Interviewer: The target is a bacterial peptidase M15A C-terminal domain-containing protein: MRSSNFIDWSKIKFFNKKEFKCRCCGNSNISANLVLKLDLARELAETPFIITSGYRCPKHNQEVGGVKDSAHVHGLAVDIAVPDNVARLNILRGLIIAGFRRIGIGKDFIHADIDKSKPNNLWLYPSKAGQAKDK

The starting minibinder is: MSLFEAFSSLAKEVLSSSSSLSEEEFKIEIVRLANIFMDDDDDEEDLYKMYEQIMLFISLYRRQRRRRR

Predicted structure:
């Protein structure tokens, strides 16, 4: 299974490689910078992060309706489950303090990415069919 | 003489004056300080070292807090 550039998972406190695998192909080409920043965000948030999407291969990204230039295809993004409003607040606080500057707010998830090709942004996903639009 | 030695020296100063900081405020300050020395283009080994340093100082703050009161 291919990961992005030899992530030393023994140094990651709150996550393991399996959490970032593409559901379609099982590859986990996730950025070390993303994982380290996410681990820091988790420490700061003091609440569990349940990863619902990490790396997406191009095929899987298309199947879920993701945009062609999705940060998930480059291993630069994660979606984090949001079970309630307290978790939403805590997750968002941790992400911002850790330095994430691209954050999407969905009904039941938060998207965060470190994609330098795109401007810093905070956006809302449409509740109807928006789960896949910017994922 | 490395950027990590510079970070560590400054982080020790923040820790030594942290009695007026809550844990959240301390975490924010340490992460902000670390971000001065970090770049997304940094070598992966440097990213791991900085992460370990941040976590070390958070741990030291927690230990200092318990012994104080």
């Amino acid at each position: 299974m291919r990961s992005s550039n030899f992530i030393d998972w023994s140094k990651i406190k709150f996550f393991n490689k399996k959490e970032f695998k593409c559901r379609c192909c099982g590859n986990s080409n996730i950025s070390a910078n993303l994982v380290l920043k996410l681990d820091l965000a988790r420490e700061l948030a003091e609440t569990p992060f349940i990863i619902t999407s990490g790396y997406r291969c191009p095929k899987h990204n298309q199947e879920v309706g993701g945009v062609k230039d999705s940060a998930h295809v480059h291993g630069l993004a994660v979606d984090i489950a949001v079970p309630d409003n307290v978790a939403r607040l805590n997750i968002l606080r941790g992400l911002i303090i850790a330095g994430f500057r691209r954050i999407g707010i969905g009904k039941d998830f938060i998207h965060a990415d470190i994609d330098k090709s795109k401007p810093n942004n905070l956006w809302l996903y449409p509740s109807k069919a928006g789960q896949a639009k910017d994922k | 003489m490395s950027l990590f030695e510079a970070f560590s020296s400054l982080a020790k100063e923040v820790l030594s004056s942290s009695s007026s900081l809550s844990e959240e405020e301390f975490k924010i300050e340490i992460v902000r300080l670390a971000n001065i020395f970090m770049d997304d283009d940094d070598d992966e080994e440097d990213l791991y070292k900085m992460y370990e340093q941040i976590m070390l100082f958070i741990s030291l703050y927690r230990r200092q807090r318990r012994r104080r009161r």

Designer: Every structure and binding outcome here is predicted, and none is measured.

Interviewer: Is the variant with phenylalanine in place of the binder's Met38 predicted to bind more strongly or weakly than the start?

Designer: Neither, about on par. The start has no reliable docking position, and this second-helix phenylalanine finds no lasting contact. The start remains our reference.

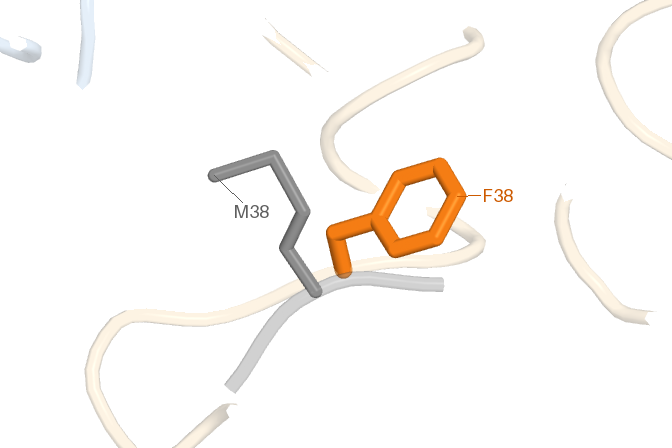
Phenylalanine in place of Met38, with no target residue near enough to draw; close-ups show old side chains gray, new ones orange and target residues blue. Each close-up shows one of several predicted models, with close polar atoms joined by dashes; a bond that most other predictions lack is treated as absent in the text.

Interviewer: Are aspartate in place of Glu23, glycine in place of Glu24 and glutamine in place of Glu44 favourable?

Designer: Neutral, by prediction. Trimming negative charge from the binder's second and third helices leaves its placement uncertain.

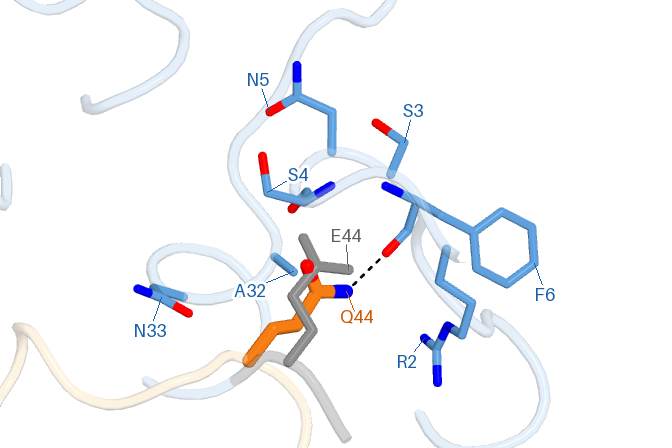
Glutamine in place of Glu44, with target Phe6, Ala32 and Asn33.

Interviewer: Is isoleucine in place of Val31 deleterious?

Designer: No, it is predicted to be neutral. A slightly larger hydrophobic side chain on the second helix doesn't settle the binder.

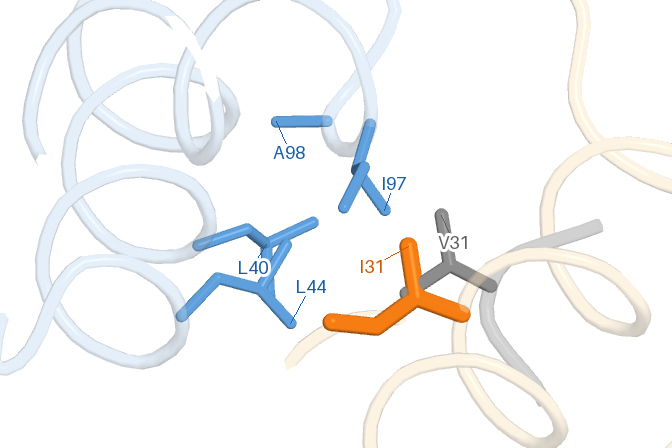
Isoleucine in place of Val31, with target Leu40, Leu44, Ile97 and Ala98.

Interviewer: Would you keep or drop that isoleucine combined with methionine in place of Glu23 and arginine in place of Glu52?

Designer: Predicted binding doesn't shift, so the reference stays. Removing two acidic groups and adding a basic one still yields no dependable interface.

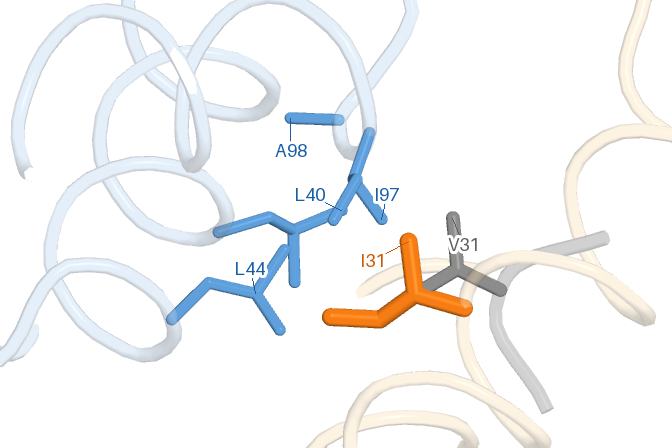
Isoleucine in place of Val31 in this combination, with target Leu40, Leu44, Ile97 and Ala98.

Interviewer: Stronger or weaker with histidine in place of Lys27 and tyrosine in place of both Val31 and Met55?

Designer: Weaker, as modelled. Neither this ring-rich variant nor the reference docks convincingly, so contacts can't explain the decline.

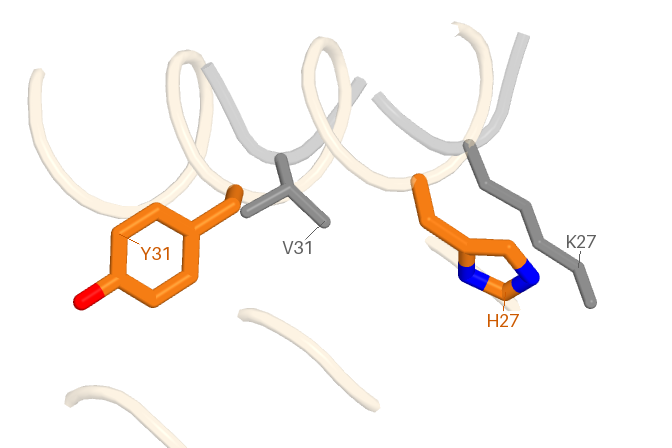
Histidine in place of Lys27 and tyrosine in place of Val31, the old binder overlaid on the new pose, with no target residue near enough to draw.

Interviewer: Are methionine in place of Glu23, asparagine in place of Lys27 and phenylalanine in place of Met55 favourable?

Designer: No, unfavourable in prediction. Like the previous variant, it loses Lys27 and puts a ring at 55, but with docking unresolved I can't blame either.

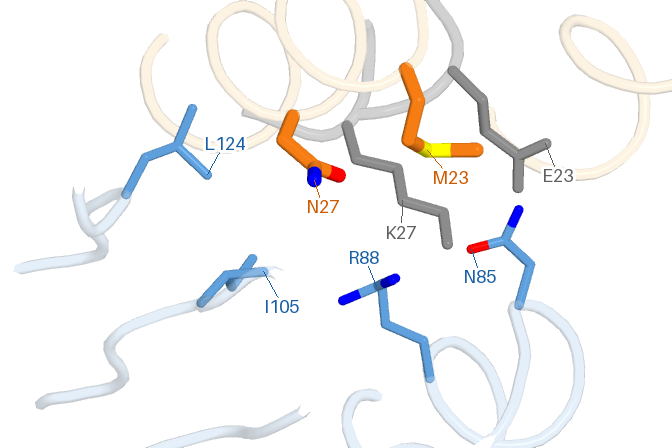
Asparagine in place of Lys27 and methionine in place of Glu23, the old binder overlaid on the new pose, with target Asn85, Arg88, Ile105 and Leu124.

Interviewer: Is alanine in place of Glu44 deleterious?

Designer: No, computed binding is about unchanged. Cutting this third-helix acid down to a methyl group leaves the binder unsettled.

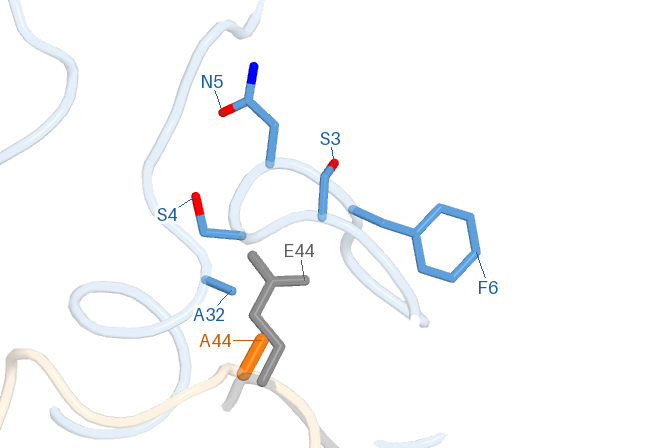
Alanine in place of Glu44, with target Asn5, Phe6 and Ala32.

Interviewer: Keep or drop methionine in place of Val31, lysine in place of Glu44 and tyrosine in place of Arg62?

Designer: Drop them; predicted binding suffers. There is still no trustworthy interface to show why.

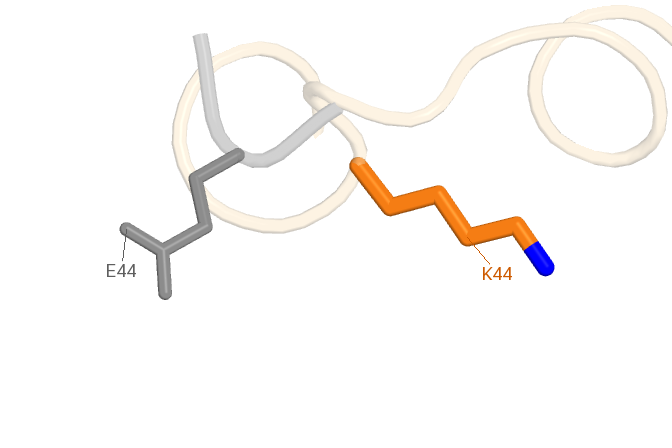
Lysine in place of Glu44, the old binder overlaid on the new pose, with no target residue near enough to draw.

Interviewer: Stronger or weaker with histidine in place of Tyr51?

Designer: Far stronger, by prediction, and it becomes the reference. The binder now docks in a defined way. From the third helix, His51 rests against target Leu36, Asp39 and Leu40 and hydrogen-bonds to Asp39. I infer that the smaller ring fits where tyrosine couldn't, covering the leucines while offering a nitrogen to the acid.

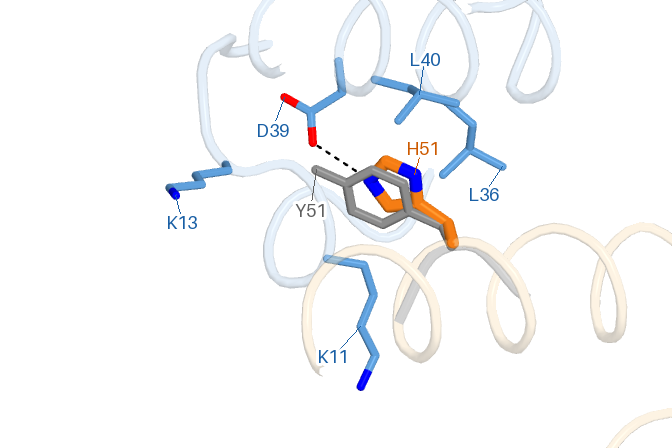
Histidine in place of Tyr51, with target Leu36, Asp39 and Leu40.

Interviewer: Are aspartate in place of Glu24, serine in place of Met55 and lysine in place of Arg62 favourable?

Designer: No, they are predicted to be very unfavourable. Asp24 keeps the salt bridge to target Arg93 but sits near Glu46, another negative charge. Ser55 gives up methionine's packing against target Asp39 and Glu43, and Lys62 loses arginine's salt bridge to Glu43. Binder Lys27 also loses its hydrogen bond to that residue's backbone. The weakened hold around Glu43 may be the main cost.

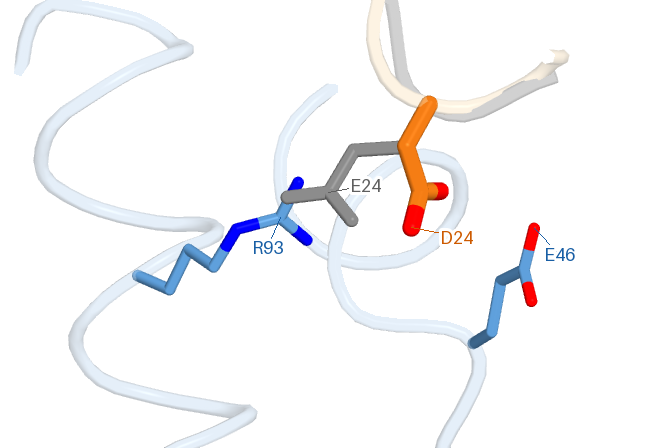
Aspartate in place of Glu24, with target Glu46 and Arg93.

Interviewer: Is it deleterious to combine that aspartate with lysine in place of Val31 and valine in place of Ile54?

Designer: Yes, severely in the model, and the defined docking is lost. Val31 lay against target Leu40 and Leu44, and Ile54 against Leu40. Pushing a charge into that greasy patch is a plausible cause, though it isn't tested alone.

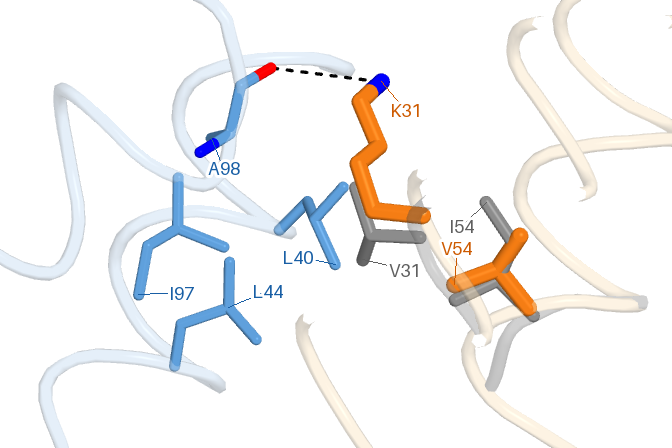
Lysine in place of Val31 and valine in place of Ile54, with target Leu40, Leu44, Ile97 and Ala98.

Interviewer: Keep or drop glutamine in place of Glu24, threonine in place of Ile28 and isoleucine in place of Val31?

Designer: Keep them; predicted binding improves, making this the reference. Gln24 trades the salt bridge with target Arg93 for a hydrogen bond to Leu44's backbone. Thr28 preserves the contact with target Ile97, which Ile31 now reaches alongside Leu40 and Leu44. Binder Asn35 gains a hydrogen bond to Ile97's backbone, while Lys27 and Met55 lose some packing. Fuller hydrophobic coverage may help, but the credit belongs to the set.

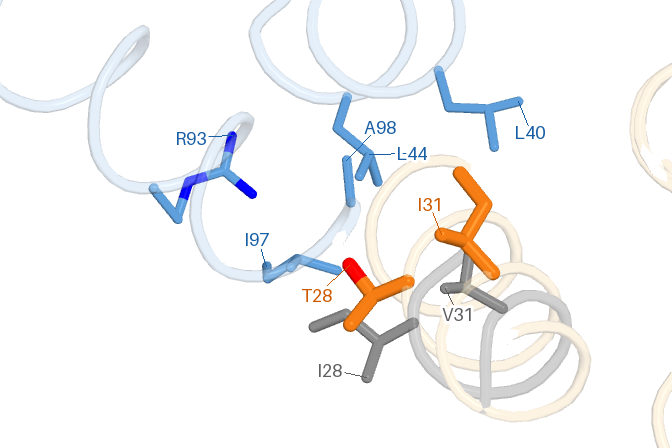
Isoleucine in place of Val31 and threonine in place of Ile28, with target Leu40, Leu44, Arg93 and Ile97.

Interviewer: Stronger or weaker with serine in place of Gln24, valine in place of Ile31 and lysine in place of Arg62?

Designer: Weaker, as computed. Val31 touches the same hydrophobic residues, and Lys62 retains the salt bridge to target Glu43. But short Ser24 loses the hydrogen bond to the target's backbone, as does binder Asn35. Those losses seem to outweigh Met55's regained packing.

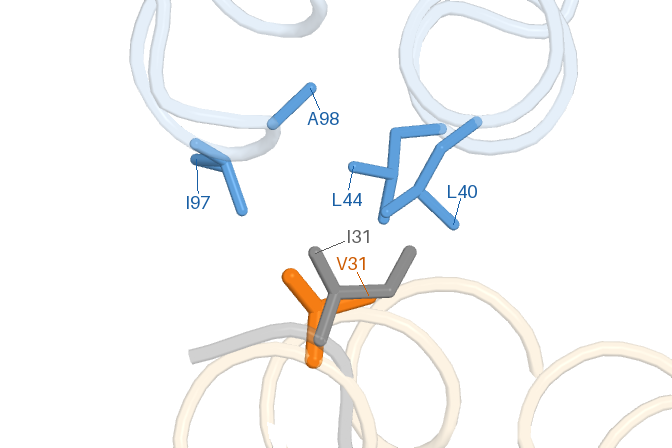
Valine in place of Ile31, with target Leu40, Leu44, Ile97 and Ala98.

Interviewer: Is serine in place of Asp40 favourable?

Designer: Neutral in prediction, so it isn't carried forward. At the second helix's end, serine gives up the salt bridge to target Lys37, keeps a backbone hydrogen bond with Asn33 and adds a hydrogen bond to Lys116. The exchanges apparently balance.

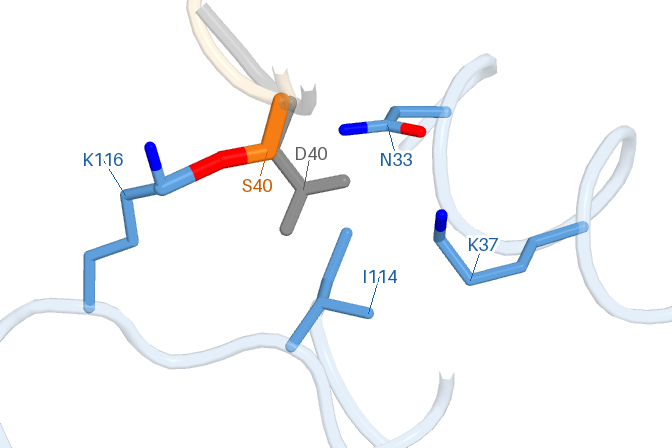
Serine in place of Asp40, with target Asn33, Lys37 and Lys116.

Interviewer: Are glycine in place of Asn35, alanine in place of Ile54 and arginine in place of Met55 deleterious?

Designer: No, they are predicted to be advantageous, and this becomes the reference. Met55 only grazed the target, whereas Arg55 hydrogen-bonds to the backbone of target Lys11 and lies against Lys13. Gly35 loses its predecessor's hydrogen bond, and Ala54 scarcely reaches target Leu40. Yet binder Ile31 adds contacts with Glu43 and Ala98, and Met38 with Leu36. Perhaps the smaller side chains let the helices settle closer, though no replacement is isolated.

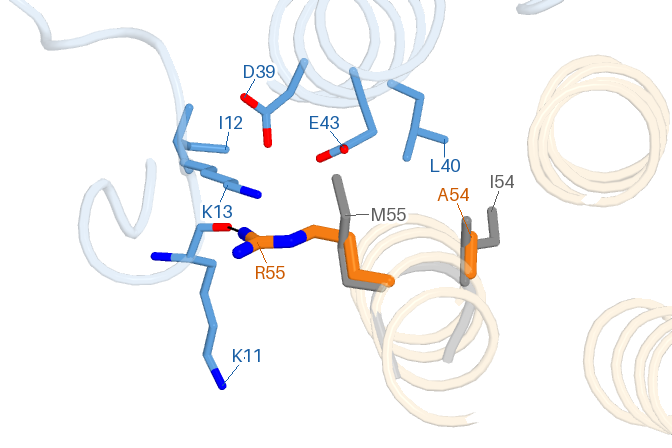
Arginine in place of Met55 and alanine in place of Ile54, with target Lys11, Lys13 and Leu40.

Interviewer: On this reference, would you keep or drop phenylalanine in place of Met38?

Designer: Drop it; predicted binding suffers. Methionine touches target Leu36 and Lys37, and phenylalanine adds Leu40, so the contacts don't explain the decline. A rigid ring may fit less comfortably, a cost that could go unnoticed in the unsettled starting design.

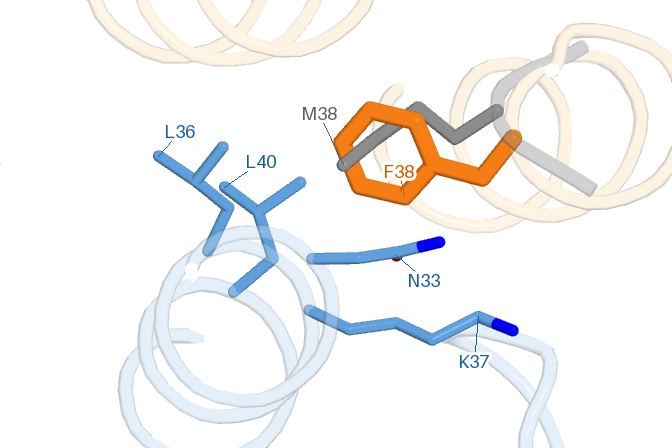
Phenylalanine in place of Met38, with target Leu36, Lys37 and Leu40.

Interviewer: Stronger or weaker with serine in place of Ile31, threonine in place of Ala34 and methionine in place of Leu47?

Designer: Far weaker in prediction, with no reliable docking left. Ala34 skimmed target Leu40 and Leu47 touched Asn33, but Ile31 covered Leu40, Glu43, Leu44, Ile97 and Ala98. I suspect small, polar serine can't fill that role, although the other replacements may contribute.

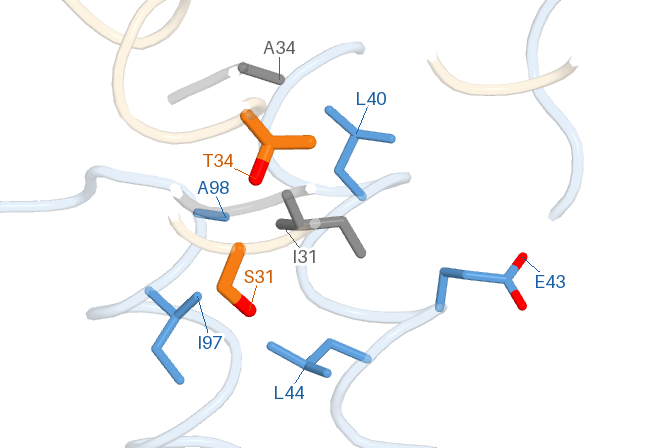
Serine in place of Ile31 and threonine in place of Ala34, overlaid on the earlier pose, with target Leu40, Leu44 and Ile97.

Interviewer: Are aspartate in place of Gln24, histidine in place of Glu44 and methionine in place of His51 favourable?

Designer: No, the prediction is unfavourable. Met51 still covers target Leu36 and Leu40 but can't supply histidine's hydrogen bond to Asp39. Asp24 exchanges the hydrogen bond to target Leu44's backbone for a salt bridge with Arg93, while His44 touches Ala32 as glutamate did. The lost hydrogen bonds may matter, as may binder Lys27 losing its salt bridge to Glu43.

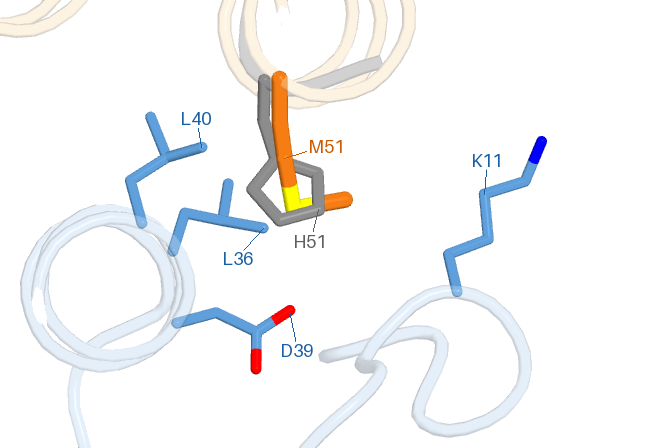
Methionine in place of His51, with target Lys11, Leu36, Asp39 and Leu40.

Interviewer: Is phenylalanine in place of Tyr48 deleterious?

Designer: No, it is predicted to be neutral, and the reference stands. The ring stays against target Ala32 and Leu36 but loses contact with Lys11 and Asp8, including a hydrogen bond to Asp8's backbone. Binder Arg55 swaps its hydrogen bond to Lys11 for a salt bridge with Glu43, which may compensate.

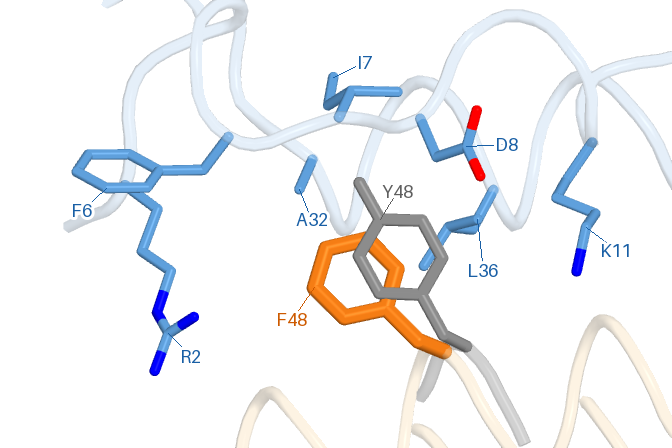
Phenylalanine in place of Tyr48, with target Asp8, Lys11, Ala32 and Leu36.

Interviewer: Which design comes out best?

Designer: The one carrying Gln24, Thr28, Ile31, Gly35, His51, Ala54 and Arg55, predicted to bind far better than the start: MSLFEAFSSLAKEVLSSSSSLSEQEFKTEIIRLAGIFMDDDDDEEDLYKMHEQARLFISLYRRQRRRRR

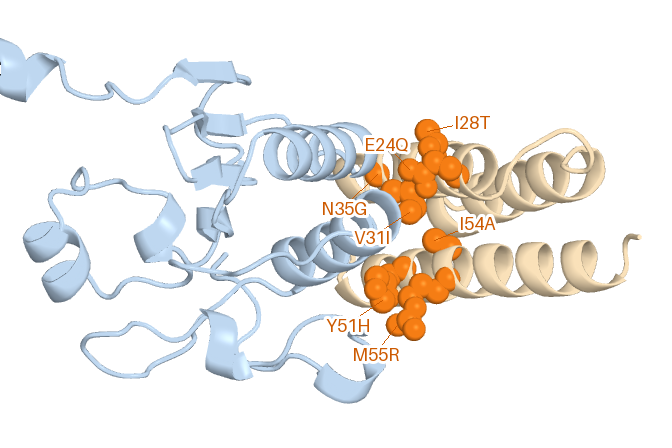
The final complex, with the target pale blue, the binder pale orange and side chains differing from the start as orange spheres.

Interviewer: What does this target want from a binder?

Designer: The predictions favor two helices covering its Leu36, Leu40, Leu44 and Ile97. The clearest preference is histidine at binder position 51, pairing with target Asp39. They also favor a branched hydrophobic residue at 31, methionine over phenylalanine at 38, and tolerate either tyrosine or phenylalanine at 48.

Around that core, binder Lys27 and Arg62 pair with target Glu43, while Gln24 and Arg55 hydrogen-bond to the target's backbone. Small residues at 35 and 54 suit this arrangement, though they are tested only alongside Arg55.

Judging from combined replacements, the predictions argue against polar or charged residues at 31, short side chains at 24, and giving up the contacts around target Asp39 and Glu43.